Nanobody against an MmcQ/YjbR family DNA-binding protein: side chains at the interface

The most distinctive residue of this site is a phenylalanine on a loop of the target, next to a proline and close to a helix lined with acids. A binder here meets grease and negative charge side by side. The target is an MmcQ/YjbR family DNA-binding protein, perhaps only one domain of it, and the binder is a nanobody. All structures and outcomes here are computed: a structure prediction model scores each interface, and no assay has tested any of them.

Target sequence: MAVIEDVRALGTQLERSYPVYVHGRLKFRVGQIVYVAFSLDESVMGFAFPKEERAALVGGDPRKFQMPSATDLRFNWVHADLASLEPAEARELVVDAWRMVVPQKLARAYDLAHPDGPG
Starting nanobody: QVQLVESGGGLVQAGDSLRLSCAASGRTGYSYSIGWFRQALGKEREFVAVISVRYGITYYTDSVKGRFTISRDNAKNTVYLQMNSLKPEDTAVYYCARLNRLVLQGSPPTDEYDYWGQGTQVTVSS

Here is the predicted structure of the unmutated complex.
């Protein structure tokens, strides 16, 4: 079962990524794009994910993944219950979201340097 | 530290079906994908289908849509390629390969897959 501490370091360490707090909620950004965000109680991780594939993800494991709020449906965004994730799973999802918001060349350079994933 | 073993290839007639299996072992991760590729004699290896194994997201090349289905059995750590309505142009060596991430917008280039099986021959006679 994952907690926010399992992914906090990635928000700082991934290239061009930095953490910010907005009204007490942690977010990871590249430039002006938020690609990961946490609920105030840290139980939910929102993350960038293609909206075209989102229904299949949620339908496949609705205890783990949930649709975003109505106002966020237009964005490439989905929610996960952190406690339902393994720590390594949560880290891999953060890297997947980061890949969506950086140039493909940068994402490929990361993948070559990390053949076994983020850890 | 991932090993992939294909099975299920063979000689069949046009219109027949085959099911290929790709058994994975070792440290696969959570956000990994298994793709099927094929290489006909004298041609480059080409993408056929890919599945994000734990999450079930799939993509297919256009020439196999509606005929081939990629699926997984998580209990057996095995990915399948069900090939129906086979045609002589489907004749090739079929390979499975691992990608260390989810597929989000179709298959990335072949050189991004890091572990490959040895291949299984599929021959479709007319």
């Amino acid at each position: 079962m994952a907690v926010i501490e399992d992914v906090r370091a990635l928000g700082t360490q991934l290239e061009r990524s930095y953490p910010v707090y907005v009204h007490g909620r942690l977010k990871f950004r590249v430039g002006q794009i938020v690609y990961v965000a946490f609920s105030l109680d840290e139980s939910v991780m929102g993350f960038a994910f293609p909206k075209e594939e989102r229904a299949a993800l949620v339908g496949g494991d609705p205890r783990k993944f949930q649709m975003p709020s109505a106002t966020d449906l237009r964005f490439n965004w989905v929610h996960a219950d952190l406690a339902s994730l393994e720590p390594a799973e949560a880290r891999e999802l953060v890297v997947d979201a980061w890949r969506m918001v950086v140039p493909q060349k940068l994402a490929r350079a990361y993948d070559l340097a990390h053949p076994d994933g983020p850890g | 530290q991932v090993q992939l073993v294909e099975s299920g290839g063979g000689l069949v007639q046009a219109g027949d079906s085959l099911r290929l299996s790709c058994a994975a072992s070792g440290r696969t991760g959570y956000s990994y994908s298994i793709g099927w590729f094929r290489q006909a004699l004298g041609k480059e290896r080409e993408f056929v289908a890919v599945i994000s194994v734990r999450y079930g997201i799939t993509y297919y090349t256009d020439s196999v849509k509606g005929r081939f289905t990629i699926s997984r059995d998580n209990a057996k750590n095995t990915v399948y390629l069900q090939m129906n309505s086979l045609k002589p142009e489907d004749t090739a060596v079929y390979y499975c390969a691992r990608l260390n991430r989810l597929v989000l917008q179709g298959s990335p280039p072949t050189d991004e897959y890091d572990y490959w099986g040895q291949g299984t021959q599929v021959t479709v006679s007319s």

Numbering is sequential along each chain, so nanobody positions don't follow an antibody scheme. The phenylalanine is target Phe49, beside Pro50. Helical residues Leu57, Leu93 and Met100 add to the greasy surface, while Glu53, Glu89, Glu92 and Asp96 supply the acids. Further along lie Arg99, Arg108 and Asp111, then a loop from His114 to Pro118. The starting nanobody meets this surface with Tyr30 and Ser31 in CDR1, Tyr55, Ile57 and Tyr59 in CDR2, and a long CDR3. Each candidate below carries one or more replacements and is compared with the running best at that point.

The first candidate carries L104K, D111Q and E112W, all in CDR3. It is predicted to bind far more weakly, and the running best stays as it is. In the starting design, the binder's Leu104 rests against target Phe49, Pro50 and Met100, Asp111 forms a salt bridge with target Arg108, and Glu112 lies along that same arginine. The model gives no reliable placement for the replacements. A likely reason is that Lys104 brings charge to a greasy patch while Gln111 cannot form a salt bridge, but the three effects can't be separated.

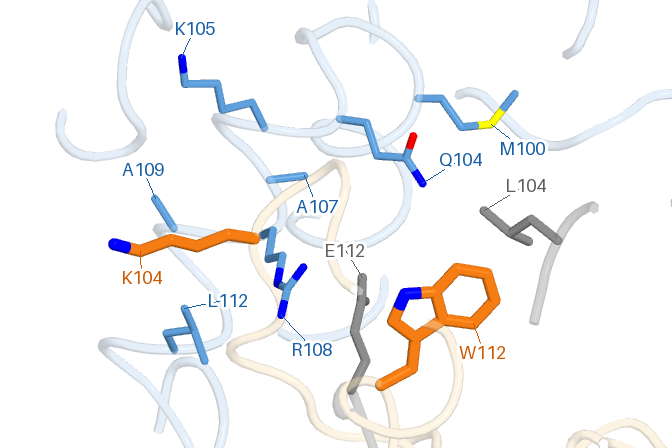
Close-up of L104K and E112W, with the old side chains in gray, the new ones in orange and target residues including Met100, Gln104 and Arg108 in blue. In every panel, a dashed line is a polar contact in that particular model; a bond that most other predictions lack is treated as absent in the text.

The next candidate combines S31A in CDR1, Y59K in CDR2 and L102M in CDR3. The modelled interface improves, and all three replacements carry forward. Ala31 keeps its backbone hydrogen bond to target Glu92 but loses the serine's hydrogen bond to Asp96. Lys59 only grazes Glu53, where the tyrosine made a hydrogen bond. Met102 reaches Phe49 and Leu93, and its backbone bonds to Asp96; the leucine had rested on Asp96 alone. The added greasy contact may account for the gain, though no single replacement is isolated.

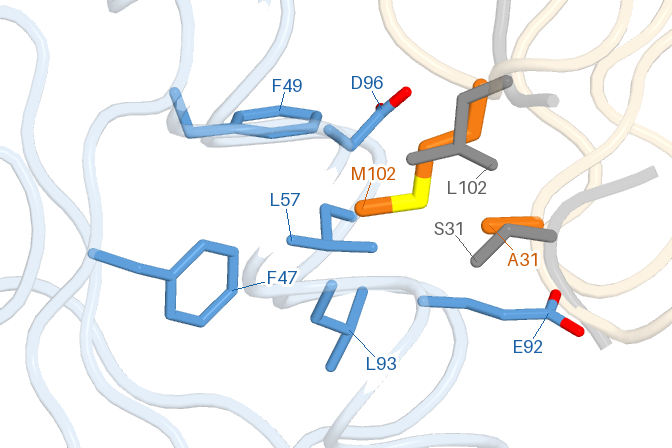
Close-up of L102M and S31A, with target residues including Phe49, Glu92, Leu93 and Asp96.

Now Y30G and A31G change two neighbors in CDR1. This candidate is expected to be a far stronger binder, and both glycines carry forward. Tyr30 had lain across target Glu86, Ala88, Glu89 and Glu92, and both positions had backbone hydrogen bonds to Glu92; the glycines merely skim that residue. In exchange, the binder's Arg54 now rests on Glu89 and forms a salt bridge with Glu92. Pairing a positive side chain with this acidic stretch is a plausible source of the gain.

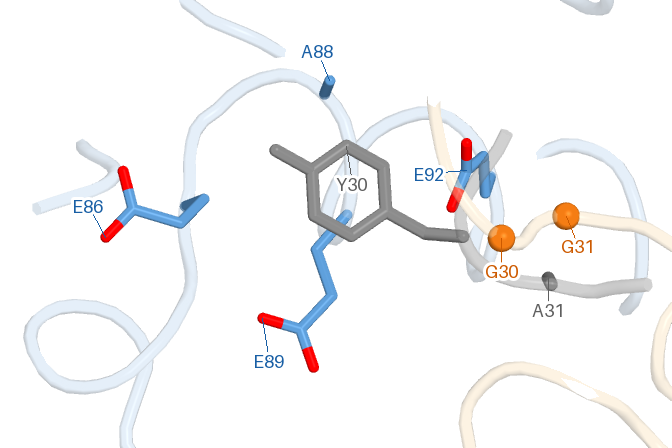
Close-up of Y30G and A31G, with target residues Glu86, Ala88, Glu89 and Glu92.

V103I and D114Y come next, both in CDR3. Predicted binding is essentially unchanged, so neither is kept. Ile103 retains the valine's contacts with target Phe49, Pro50 and Asp96, including the backbone hydrogen bond to Asp96, and adds Met100. Tyr114 lies against Arg108, Asp111 and Leu112, where the aspartate had no steady contact. The new contacts evidently add little to the score.

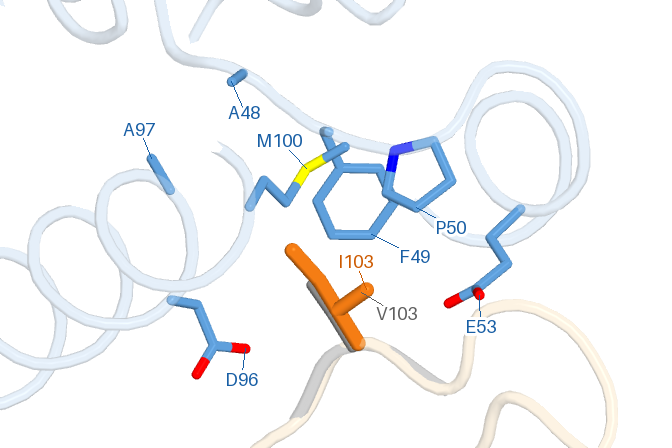
Close-up of V103I, with target residues including Phe49, Pro50, Asp96 and Met100.

Another candidate joins G31S in CDR1 to L104M and G106L in CDR3. It is predicted to weaken binding sharply, and the running best is unchanged. Ser31 regains a backbone hydrogen bond to target Glu92, and Met104 spreads over Phe49, Pro50, Asp96 and Met100. But Leu104 had bonded to Glu53 through its backbone, and that link is gone, while Leu106 finds no steady partner. With contacts both won and lost, they don't explain so large a drop.

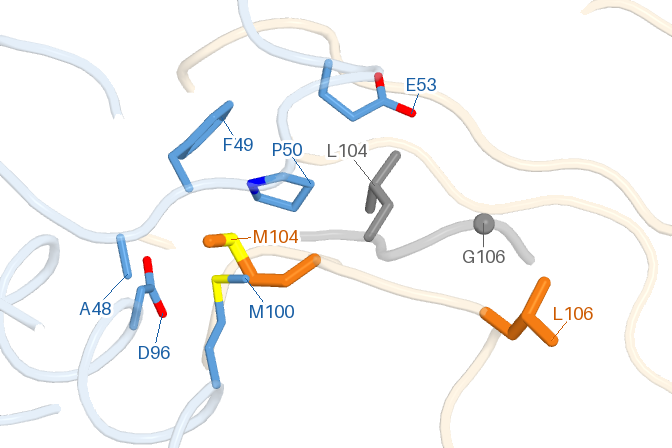
Close-up of L104M and G106L, with target residues including Phe49, Pro50, Glu53 and Met100.

R54T in CDR2 is then tried with R98Q and V103I in CDR3. The modelled interface deteriorates badly, and nothing is carried forward. Thr54 loses both the packing on target Glu89 and the salt bridge with Glu92. Gln98 loses the arginine's hydrogen bond to the backbone of Pro115. Ile103 gains Met100, just as it did beside D114Y. The loss of two positive side chains near an acidic surface is the likelier cause, though their shares are unknown.

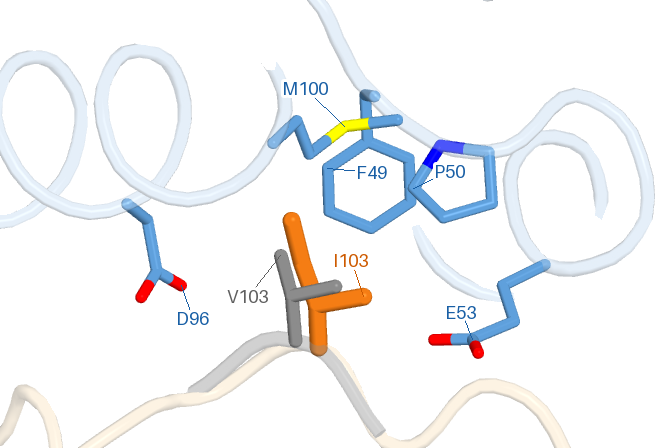
Close-up of V103I, with target residues Phe49, Pro50, Glu53, Asp96 and Met100.

Y55Q in CDR2 and D111F in CDR3 make up the following candidate. It is expected to be a far weaker binder, and the running best stands. Tyr55 rests against target Leu57, Phe65, Glu89 and Leu93 and hydrogen-bonds to Glu89; Gln55 keeps only Leu57. At 111, the salt bridge with Arg108 gives way to a backbone hydrogen bond. Glutamine lacks the aromatic ring and phenylalanine lacks the charge, so either change could hurt.

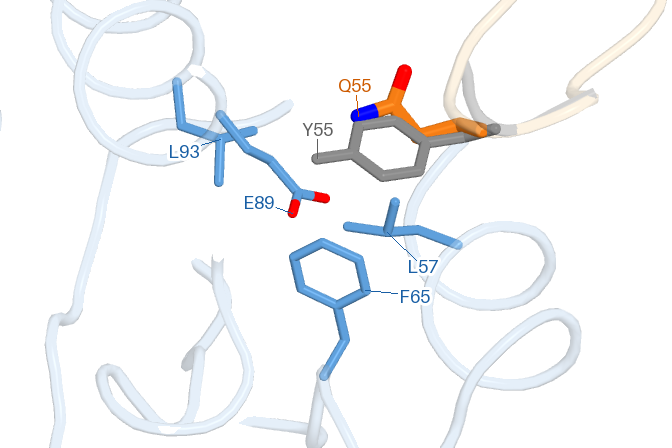
Close-up of Y55Q, with target residues Leu57, Phe65, Glu89 and Leu93.

G30N and Y55W are tried together. They are predicted to diminish binding severely, and neither is kept. Asn30 skims target Glu92 much as the glycine did. Trp55 keeps the hydrogen bond to Glu89 and the contacts with Leu57 and Leu93, and it gains Phe49 but loses Phe65. The binder's Met102 also lets go of Leu93 and Asp96. The bulkier tryptophan may disturb its surroundings, but the contacts account for only part of the drop.

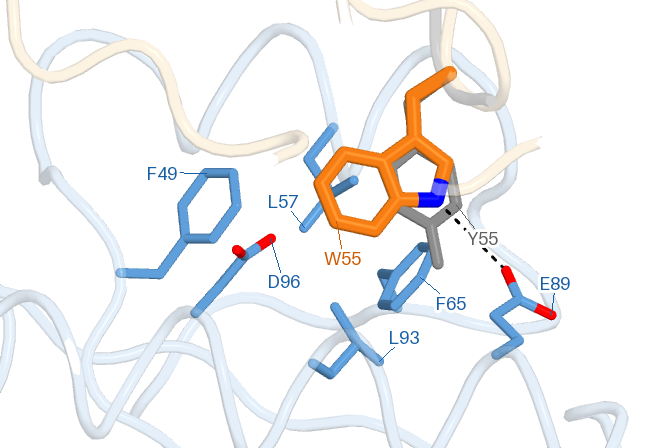
Close-up of Y55W, with target residues including Phe49, Leu57, Phe65 and Glu89.

A further candidate has G31S in CDR1 with L99S and N100E in CDR3. Its predicted binding is much weaker, and the running best remains. Asn100 had a backbone hydrogen bond to target Arg99 and a side-chain one to the backbone of His114. Glu100 instead lies against Arg108, with its negative charge close to Asp111. The whole pose shifts, and Tyr55 loses Phe65 and its hydrogen bond to Glu89. Repulsion between the two acids is a reasonable suspect, not an isolated cause.

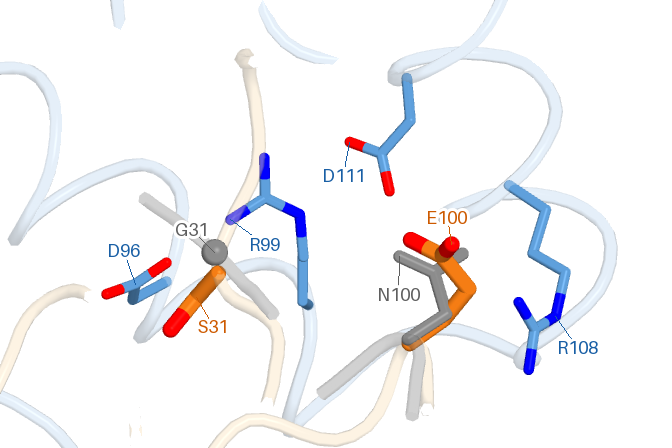
Close-up of N100E and G31S, with the old binder laid onto the new pose and target residues Asp96, Arg99, Arg108 and Asp111.

G26K, N100L and M102R form the next set. The modelled interface becomes far worse, so none is adopted. Lys26 touches nothing steadily, as the glycine before it. Leu100 keeps the backbone hydrogen bond to target Arg99 but loses the asparagine's bond to the backbone of His114. Arg102 gains a salt bridge with Glu92, yet it also sits close to Arg99. That clash of like charges may offset the new pairing.

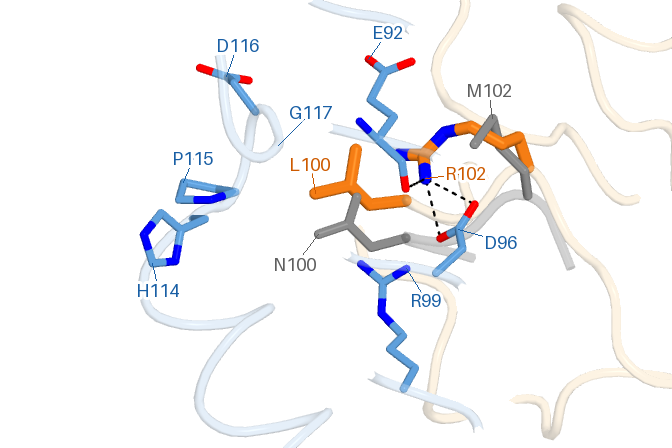
Close-up of M102R and N100L, with target residues including Glu92, Arg99, His114 and Gly117.

In CDR3, G106Y is paired with D111I. Together they are predicted to weaken binding greatly, and the running best holds. Tyr106 just grazes target Gln104. Ile111 skims Arg108, where the aspartate had a salt bridge, and the backbone hydrogen bonds from Leu104 and Gln105 to Glu53 disappear. An uncharged isoleucine cannot replace the salt bridge, which probably contributes to the loss.

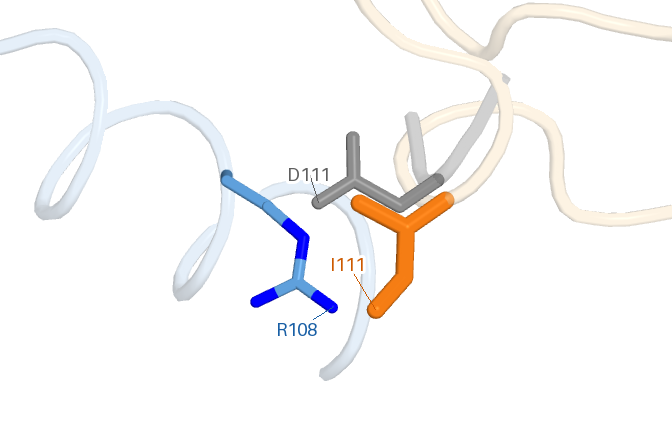
Close-up of D111I, with the old binder laid onto the new pose and target residue Arg108.

Y55I and E112Q are the next replacements. The candidate is expected to be a plainly weaker binder, and it is not adopted. Ile55 touches target Phe49 and Leu57 but gives up Phe65, Leu93 and the hydrogen bond to Glu89. Gln112 only brushes Gln104 and Arg108, where the glutamate had hydrogen-bonded to Gln104. Isoleucine is greasy but cannot hydrogen-bond through its side chain, which fits the loss at 55.

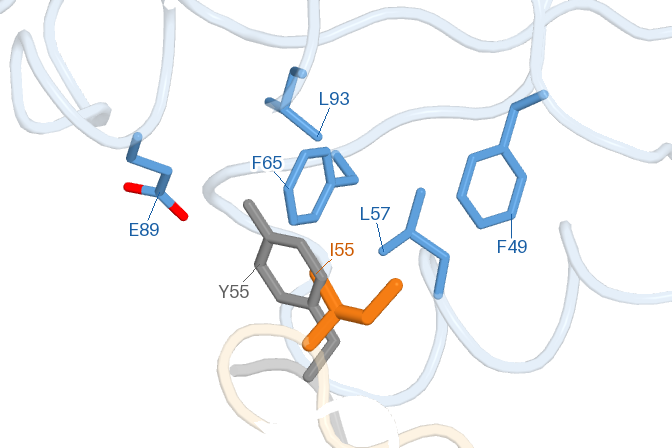
Close-up of Y55I, with target residues including Phe49, Leu57, Phe65 and Glu89.

The CDR1 pair G30R and G31S follows. Predicted binding falls steeply, and the glycines stay. On paper the contacts look richer: Arg30 forms a salt bridge with target Glu92, and Ser31 hydrogen-bonds to the same residue through both backbone and side chain. The contacts therefore don't explain the result.

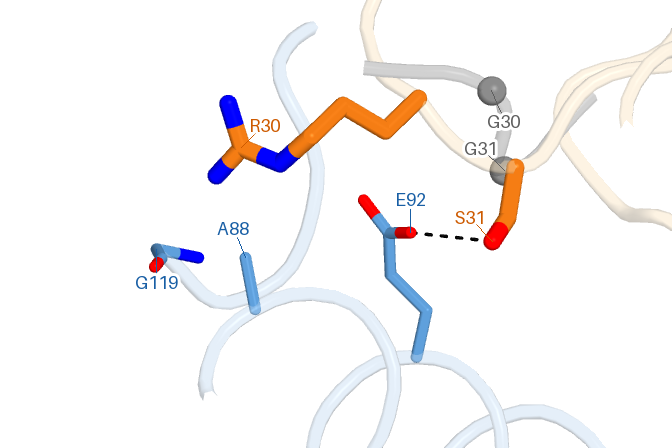
Close-up of G30R and G31S, with target residues Ala88, Glu92 and Gly119.

Next come S52N in CDR2 and M102G and V103I in CDR3. This candidate is predicted to strengthen binding, and all three replacements carry forward. Asn52 has no steady target contact, like the serine before it. Gly102 sheds the methionine's packing on target Glu92, Leu93 and Asp96 but keeps the backbone hydrogen bond to Asp96. Ile103 again adds Met100 to its contacts with Phe49, Pro50 and Asp96. The larger greasy side chain at 103 may help, but the share of each replacement is unknown.

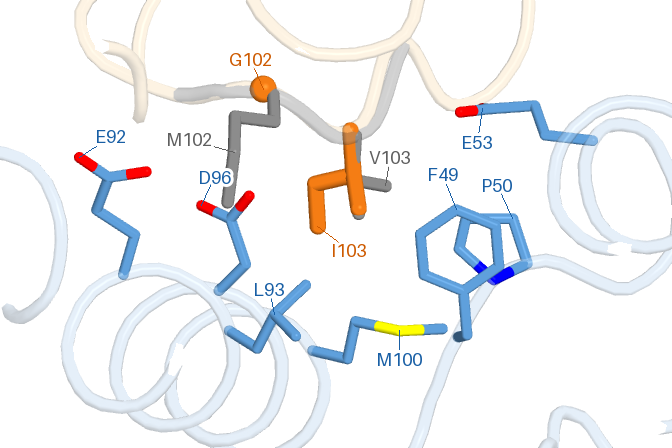
Close-up of V103I and M102G, with target residues including Phe49, Leu93, Asp96 and Met100.

R54K and I57V, both in CDR2, are small changes by size and charge. Even so, the candidate is predicted to bind far more weakly, and the running best is retained. Arg54 had its salt bridge with target Glu92 and rested on Glu89, while Ile57 lay against Glu53, Ala56 and Leu57. The model offers no trustworthy placement for the new side chains, so no contact-based reason can be given.

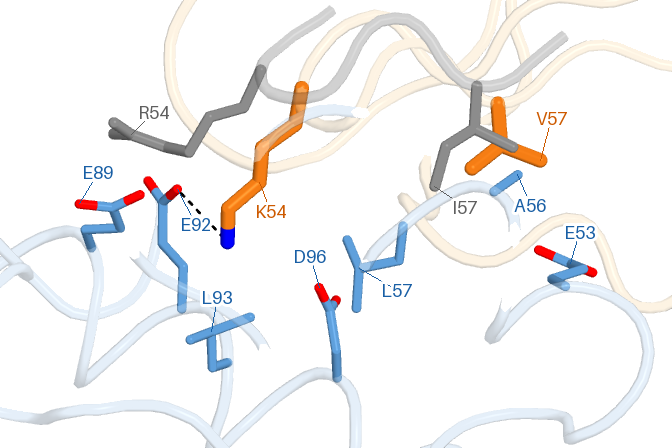
Close-up of I57V and R54K, with target residues including Glu53, Leu57, Glu89 and Glu92.

Y55N, N100P and D114N are combined in another candidate. The modelled interface deteriorates drastically, and none is kept. Asn55 retains only target Leu57 from the tyrosine's set of contacts. Pro100 keeps the backbone hydrogen bond to Arg99 and the packing on Asp111. Asn114 loses the aspartate's salt bridge with Arg108, although the binder's Glu112 picks one up. Losing the aromatic ring at 55 and the charge at 114 may both matter.

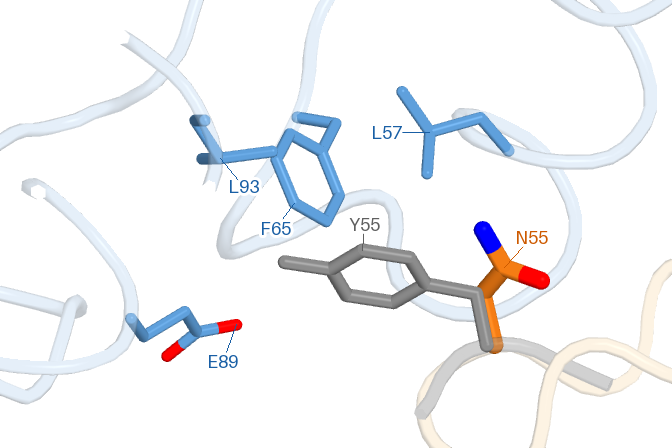
Close-up of Y55N, with target residues Leu57, Phe65, Glu89 and Leu93.

Y55I returns, this time with L104I. The pair is expected to make a far weaker binder, and the running best is unchanged. Tyr55 had its aromatic contacts and the hydrogen bond to target Glu89; Leu104 had a backbone hydrogen bond to Glu53 and rested against it. No dependable pose emerges for either isoleucine. The loss of the tyrosine's polar group is a plausible factor, but the share due to position 104 is open.

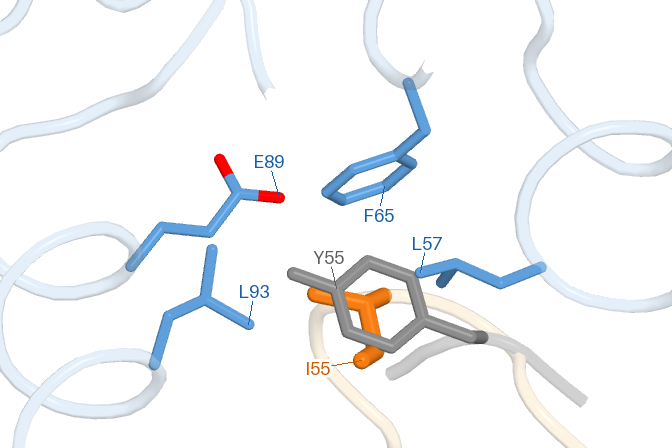
Close-up of Y55I, with target residues Leu57, Phe65, Glu89 and Leu93.

The overall best is therefore the candidate that brought in S52N, M102G and V103I, on top of Y59K and the glycines at 30 and 31. It is predicted to bind far better than the starting nanobody.

Final nanobody: QVQLVESGGGLVQAGDSLRLSCAASGRTGGGYSIGWFRQALGKEREFVAVINVRYGITKYTDSVKGRFTISRDNAKNTVYLQMNSLKPEDTAVYYCARLNRGILQGSPPTDEYDYWGQGTQVTVSS

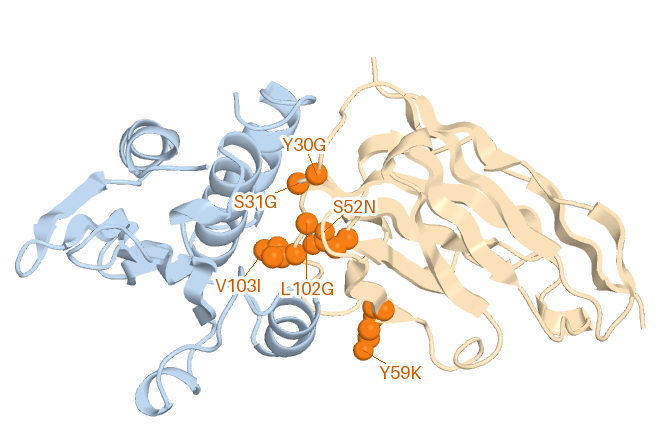
The whole final complex, with the target in pale blue, the binder in pale orange and the side chains that differ from the start as orange spheres.

What this target wants, as far as the predictions go, is a binder that serves both grease and charge. At position 55 they favor tyrosine, whose ring meets target Leu57, Phe65 and Leu93 while it hydrogen-bonds to Glu89. Glutamine, tryptophan, isoleucine and asparagine all score worse there, though always alongside another replacement. At 54 they favor arginine, facing Glu89 and Glu92; threonine and even lysine appear in much weaker candidates.

In CDR3, a branched greasy side chain at 103 suits Phe49, Pro50 and Met100. Isoleucine is in the final design, but its own benefit over valine is unproven. Leucine is favored at 104 over lysine, methionine and isoleucine, again only in combinations. Near target Arg108, acids at 111, 112 and 114 look worth keeping, though D114Y with V103I made no real difference. Asparagine at 100 outlasts glutamate, leucine and proline.

The predictions favor glycine at 30 and 31, since every candidate that put a larger side chain back at either position fell sharply, even when it gained contacts. They advise against placing an acid near target Asp111 or a positive charge near Arg99, and against bulk at 106, with the caveat that none of these was tested alone. Above all, a longer list of contacts is no guarantee of a better predicted binder.